Swaps in a minibinder against an LRAT domain-containing protein

The target is an LRAT domain-containing protein from Trichomonas vaginalis.

Target sequence: MTKITGSCSNSFLRLMVTPDVYHAEILTCVPVRRPLDVPSALPKLGKVLSHSGCVCKTTKGYVLIEYMSANQVFVSKVYNFMNGMKEFDFKKYHFKLDIVEPQVPNTKVTVKEFTEKMIEFTKDKQFDTFSHNCHHARYDTMRFYGMQSDNPDAGKYNLFYQGFVDYFKKEYRI

Starting binder, 75 residues: MLEIEIKDPDGKVGLSIRVRKEGGRYYLHIVDDDDDEFELSTSSKTAMRLMIRIIILDFLTQNPDKKWKIFIRRR

All structures and binding outcomes here are computed predictions, with no affinity measurements behind them.

Step 1 makes two swaps in the binder's third strand, R25->M and D32->S. Under this pair, the interface is predicted to become stronger. M25 still lies against target Q126 and D128, but gives up the arginine's salt bridge to D128 and its hydrogen bond to the F127 backbone. D32 rested on target P39 and bonded to the S40 backbone, whereas S32 only grazes P39 and A41. Lost contacts do not explain a gain, though shedding charges may lower the cost of leaving water. This variant becomes the parent, the design on which further swaps are made.

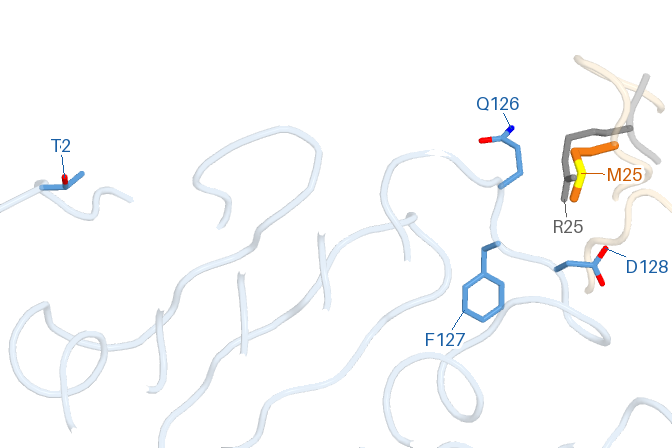
R25->M near target Q126, F127 and D128, with the old side chain gray, the new one orange and target residues blue. Only one of the repeated predictions is pictured each time, with dashes for its possible hydrogen bonds; only those that persist from model to model count as bonds in the text.

Step 2 combines I30->R in the third strand with L50->V in the binder's helix. On this target, the computed verdict is a probable impairment, and a large one. I30 brushed target L42, while R30 reaches P39 instead, and binder D36 loses its contact with that proline. The shorter V50 no longer reaches target V165 as leucine did. Either a charge among nonpolar groups or the lost helix contact could be responsible. The parent stays.

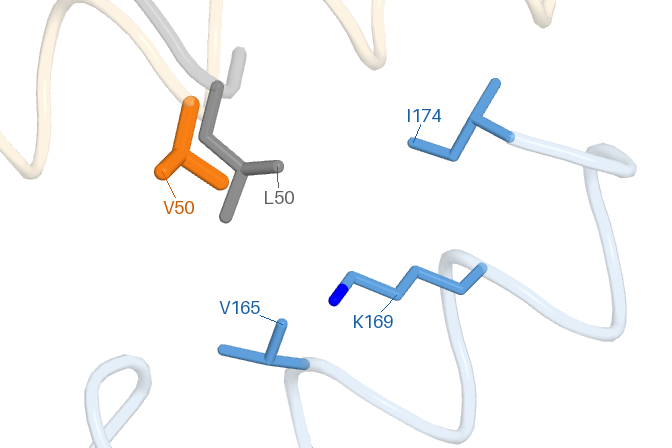
L50->V with target V165, K169 and I174.

Step 3 pairs L40->E in the fourth strand with D58->N in the helix. Next to the parent, this variant is predicted to bind far worse. It has no reliable placement on the target, so only the old contacts can be read. L40 leaned on target T129, and D58 sat against L42 and K44 while hydrogen bonding to the backbone of K44 and L45. One swap charges a greasy position and the other neutralizes a hydrogen-bond acceptor, and their effects cannot be separated. Both are dropped.

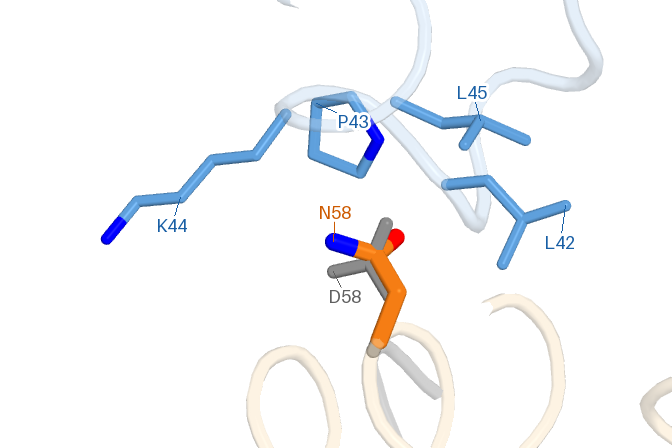
D58->N with target L42, P43, K44 and L45.

Step 4 tries D58->W alone. In predicted binding, the variant is impaired. Tryptophan spreads over target K44, L45 and V48, but the aspartate's backbone hydrogen bonds are gone. Binder Q62 picks up a bond to the K44 backbone, while I55 loses touch with target L45. K44 and L45 lie at the start of a short target helix, where exposed backbone NH groups typically welcome a carboxylate. Extra nonpolar surface apparently does not make up for that pairing, and the parent keeps D58.

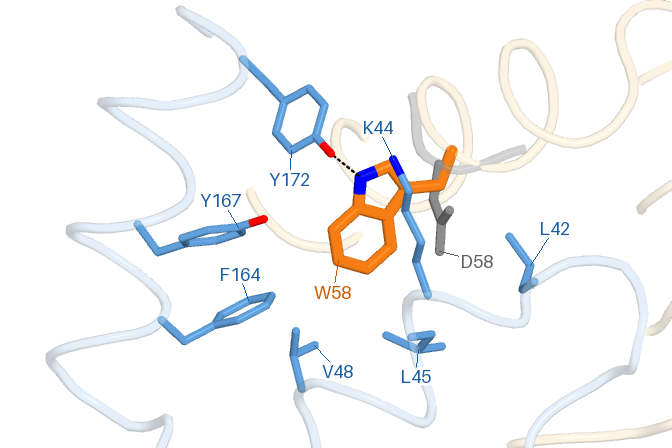
D58->W with target L42, K44, L45, V48 and Y172.

Step 5 makes S41->Q in the fourth strand and I55->V in the helix. With these swaps, the modelled interface becomes stronger. Q41 keeps the serine's hydrogen bonds to target F127 and T129, including the backbone-to-backbone link with T129, and its longer side chain now also rests against F127. V55 holds on to target L42 but lets go of L45, and binder F38 adds a contact with target D37. The added surface at F127 is a plausible source of the gain, though neither swap is tested alone. Both go into the parent.

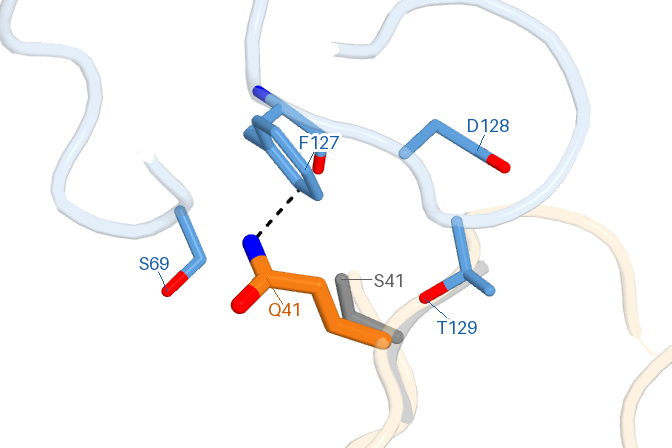
S41->Q with target S69, F127, D128 and T129.

Step 6 pairs D34->Y, in a binder loop, with D58->E. The prediction on this target is a probable impairment. Position 34 has no lasting contact with the target as either residue. E58 preserves the bonds to the backbone of target K44 and L45, but loses a hydrogen bond to Y172 that D58 makes in the current parent. Binder L15 also slips off target L42, and Q62 off K44. The extra methylene may push the partners slightly out of register, although an indirect effect of Y34 remains possible. Neither is kept.

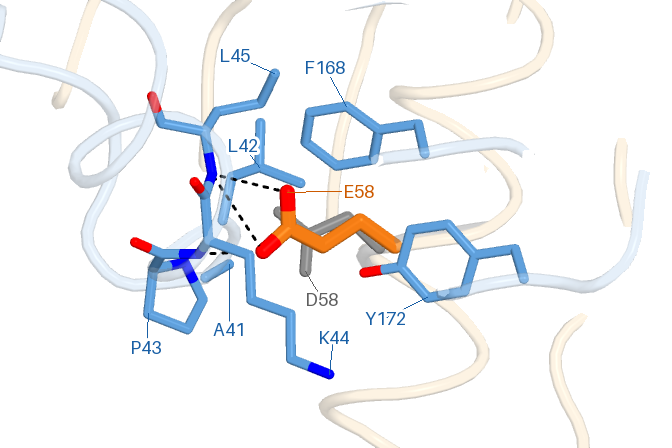
D58->E with target L42, K44, L45 and Y172.

Step 7 combines D34->E in the same loop with M51->R in the helix. Compared with the parent, the variant is expected to bind far worse. The model finds no trustworthy arrangement for the complex. D34 had no regular target partner, whereas M51 nestled among target L45, F130 and F164. That hydrophobic pocket offers little to compensate a buried charge, so arginine is the likelier cause. The parent is unchanged.

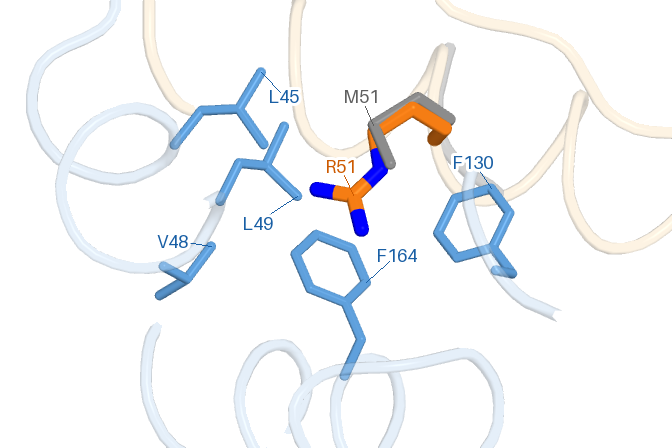
M51->R, with the variant laid onto the parent's pose, beside target L45, F130 and F164.

Step 8 changes two helix neighbors, L57->K and D58->V. Predicted binding is severely impaired. K57 still meets target Y172 and I174 but loses the leucine's contact with F168. V58 touches target L42, F168 and Y172, yet its side chain cannot hydrogen bond, and the links to K44, L45 and Y172 disappear. Binder M51 also comes away from target L45. The pair seems to weaken the polar anchor and the hydrophobic patch beside it together, and it is set aside.

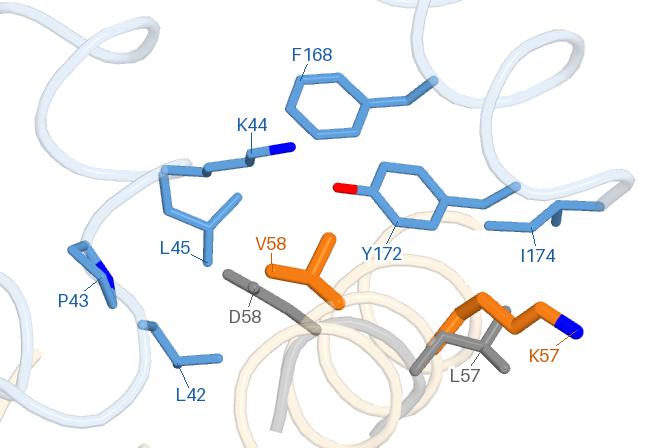
L57->K and D58->V with target L42, K44, L45, F168, Y172 and I174.

Step 9 introduces two tyrosines, F38->Y in the fourth strand and L57->Y in the helix. Under these swaps, the interface is predicted to weaken. Y38 retains target L36, V38 and P39 but loses D37 and L49. Y57 only skims target Y172, where leucine covered F168, Y172 and I174. A hydroxyl may suit the nonpolar site at 38 poorly, and a rigid ring may fit less well at 57. Both positions lose contact, so neither can be singled out. The parent stays.

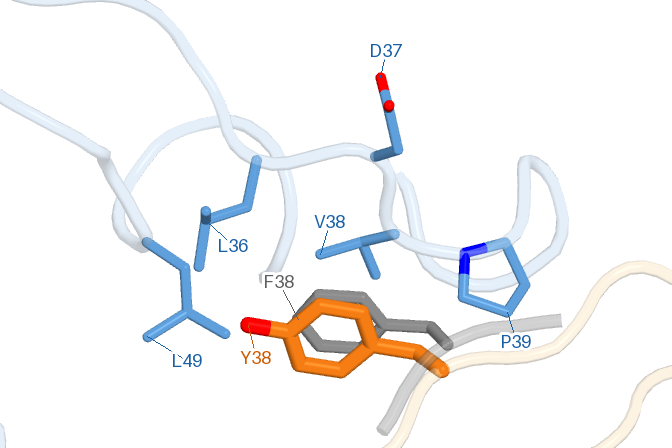
F38->Y with target L36, D37, V38, P39 and L49.

Step 10 makes S32->D, restoring the starting residue in the third strand. For binding to the target, this is computed to be a probable impairment. Aspartate sits more firmly on target P39 than serine does, but its original hydrogen bond to the S40 backbone does not return. A carboxylate against proline may lose water without gaining a partner. This single swap supports serine at 32 and suggests it contributed in step 1, while the value of M25 remains open. S32 is retained.

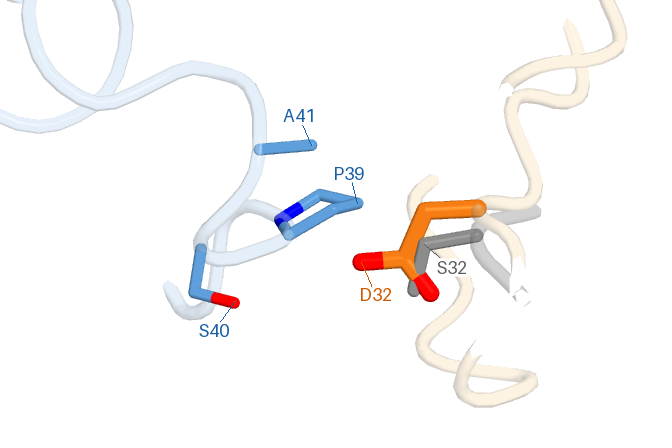
S32->D with target P39, S40 and A41.

Step 11 tries D58->A. Against the parent, the variant is predicted to bind far worse. Alanine makes only glancing contact with target L42, and the hydrogen bonds to K44, L45 and Y172 vanish. Nearby, binder L57 loses target Y172 and L15 loses L42. Binder D34 and D36 form new bonds to target S40, but these evidently do not compensate. With only one side chain changed, the result points to D58 as an anchor, and it stays.

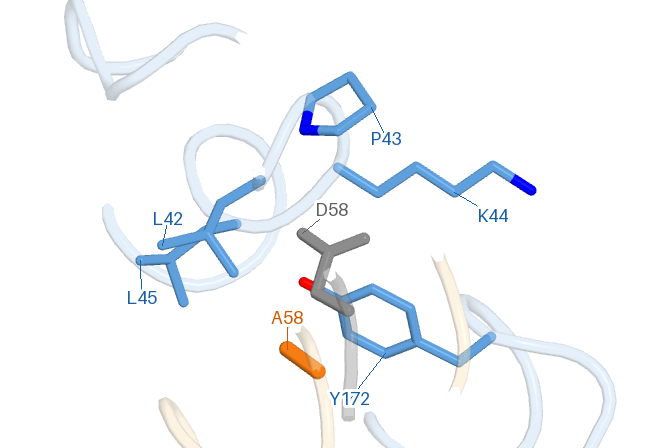
D58->A with target L42, P43, K44, L45 and Y172.

Step 12 makes I54->R in the helix. Modelled binding is heavily impaired. Isoleucine lay against target F164 and F168, while arginine keeps only F168. Although arginine can stack on aromatic rings, this site appears to prefer compact hydrocarbon to a long, charged side chain. The parent keeps I54.

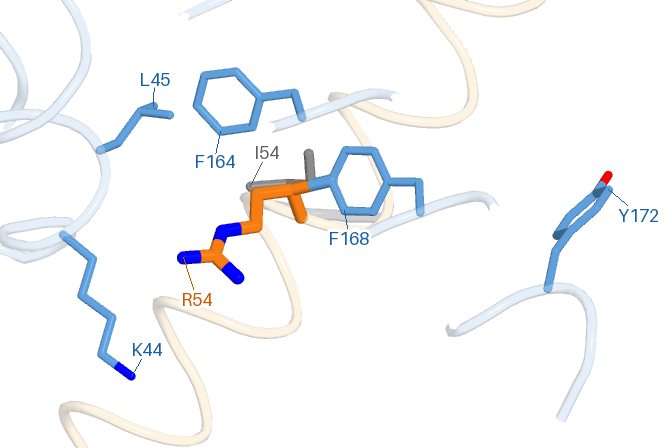
I54->R with target L45, F164, F168 and Y172.

Step 13 pairs L40->K in the fourth strand with V55->L in the helix. With this pair, the interface is expected to become far weaker. No dependable binding pose emerges. In the parent, L40 rests on target T129 and V55 on target L42. Position 40 has now been given either charge, each time with loss of the pose, which suggests it needs to stay nonpolar. Both cases include a second swap, however, and L55 could be crowding its site. Both swaps are discarded.

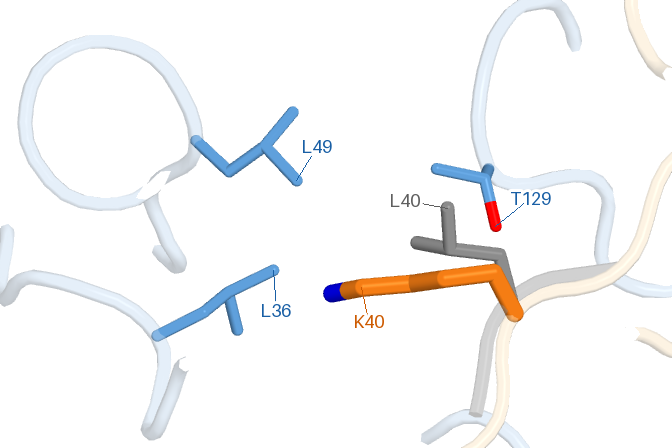
L40->K, with the variant laid onto the parent's pose, beside target L36, L49 and T129.

Step 14 tries D58->S. The computed outcome on the target is a probable impairment, and a severe one. Serine touches target F168 but reproduces none of the aspartate's hydrogen bonds. Binder M51 loses target L45 and V55 loses L42, so the loosening extends along the helix. Q62 bonds to the target K44 backbone without rescuing the result. A short, neutral hydroxyl seems a poor substitute for the carboxylate, and the parent stands.

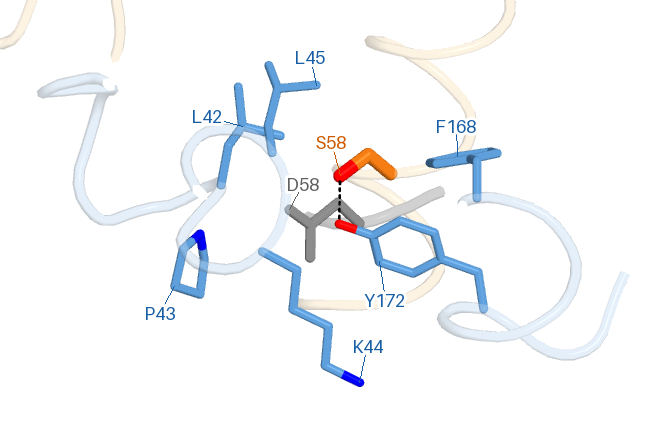
D58->S with target L42, K44, L45, F168 and Y172.

Step 15 makes L50->F in the helix. Next to the parent, this variant is predicted to bind better. Leucine reached only target V165, whereas phenylalanine spans F164, V165 and F168. Binder I54 gains contact with target Y172, while T42 loses F130. The larger ring probably covers the hydrophobic face of this target helix more fully, which also fits the loss of contact with the smaller valine in step 2. F50 enters the parent.

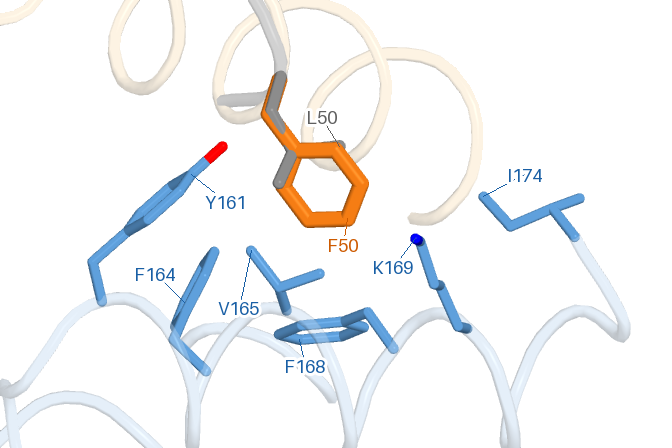
L50->F with target Y161, F164, V165 and F168.

Step 16 tries D58->L. In the prediction, binding is greatly impaired. Leucine is close to aspartate in shape, but it contacts only target L45 and cannot accept the backbone hydrogen bonds. Other helix contacts go too: binder F50 loses target F168, I54 loses Y172 and V55 loses L42. Shape alone appears insufficient, and the carboxylate may help seat the whole helix. D58 remains.

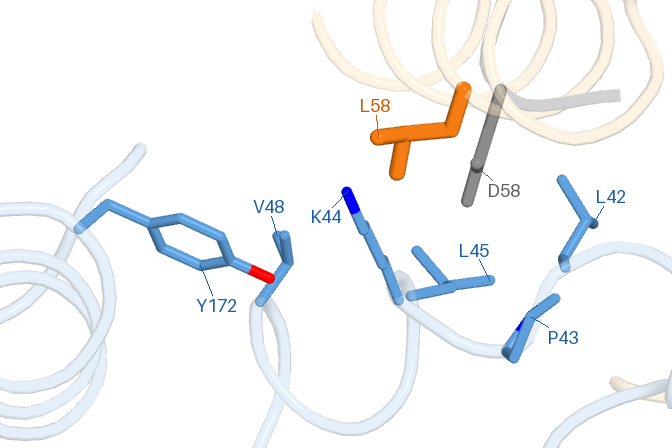
D58->L with target L42, K44, L45, V48 and Y172.

Step 17 combines E37->L in the fourth strand with N63->K in the loop after the helix. Under these swaps, the modelled interface becomes neither stronger nor weaker. Binder E37 only brushed target D37 and P39, and N63 only brushed A41. Neither replacement keeps a consistent contact. Both positions appear peripheral, with little to lose, and the parent is left as it is.

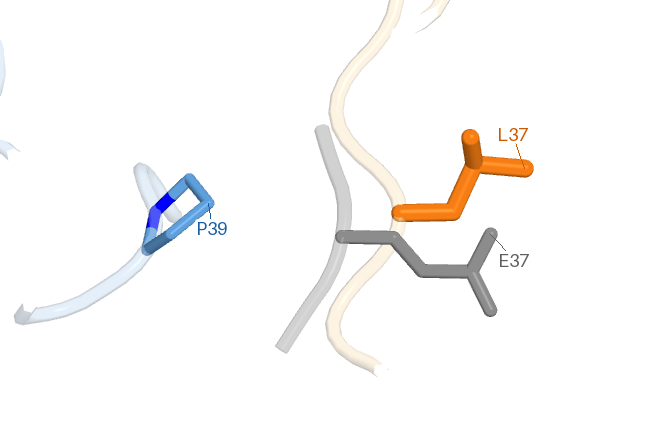
E37->L with target P39.

Step 18 repeats D58->S, now on the parent carrying F50. The prediction is again a probable impairment of large size. Serine makes only faint contact with target L42, L45 and Y172, and the bonds to the K44 and L45 backbone are lost. Binder L15 loses target L42, A47 loses Y161 and I54 loses Y172. The extra coverage from F50 does not seem to make the aspartate dispensable, and the swap is not kept.

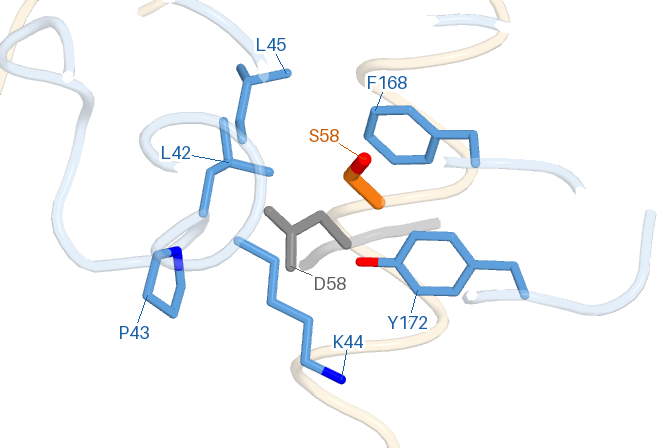
D58->S in the F50 parent, with target L42, K44, L45, F168 and Y172.

The best design overall is the parent from step 15, carrying R25->M, D32->S, S41->Q, L50->F and I55->V. It is predicted to bind far better than the start, with a confidently modelled interface.

Final sequence: MLEIEIKDPDGKVGLSIRVRKEGGMYYLHIVSDDDDEFELQTSSKTAMRFMIRIVILDFLTQNPDKKWKIFIRRR

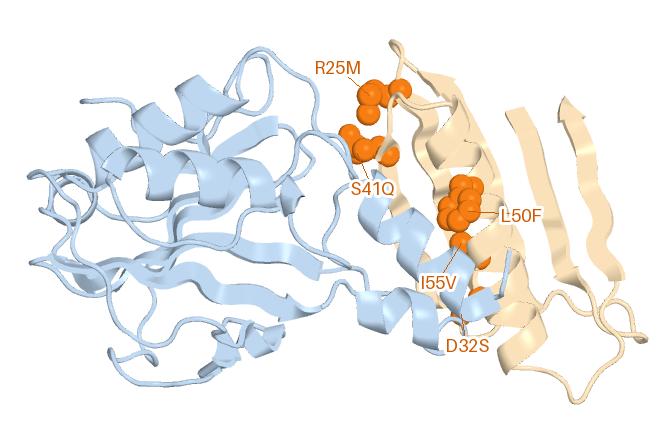
The whole final complex, with the target pale blue, the binder pale orange and the side chains that differ from the start as orange spheres.

The predictions favor a binder helix with an aspartate at 58, hydrogen bonding to the backbone of target K44 and L45. Every variant that replaces it fares worse, including the one with glutamate. Around it, they favor nonpolar side chains: phenylalanine at 50 over target F164, V165 and F168, methionine at 51 among L45, F130 and F164, isoleucine at 54 and leucine at 57 toward F168 and Y172, and valine at 55 on L42. The preferences at 50 and 54 rest on single swaps, while those at 51, 55 and 57 come from pairs.

On the binder's sheet, the predictions favor keeping the backbone pairing between position 41 and target T129, with glutamine there reaching F127. F38 against target L36, V38, P39 and L49, and L40 against T129, look worth preserving, again on evidence from paired swaps. Serine is preferred to aspartate at 32 near target P39, and positions 37 and 63 appear tolerant. The changes to avoid are charges on the hydrophobic contact faces and any loss of the aspartate at 58, which new contacts at the rim never make up for in these models.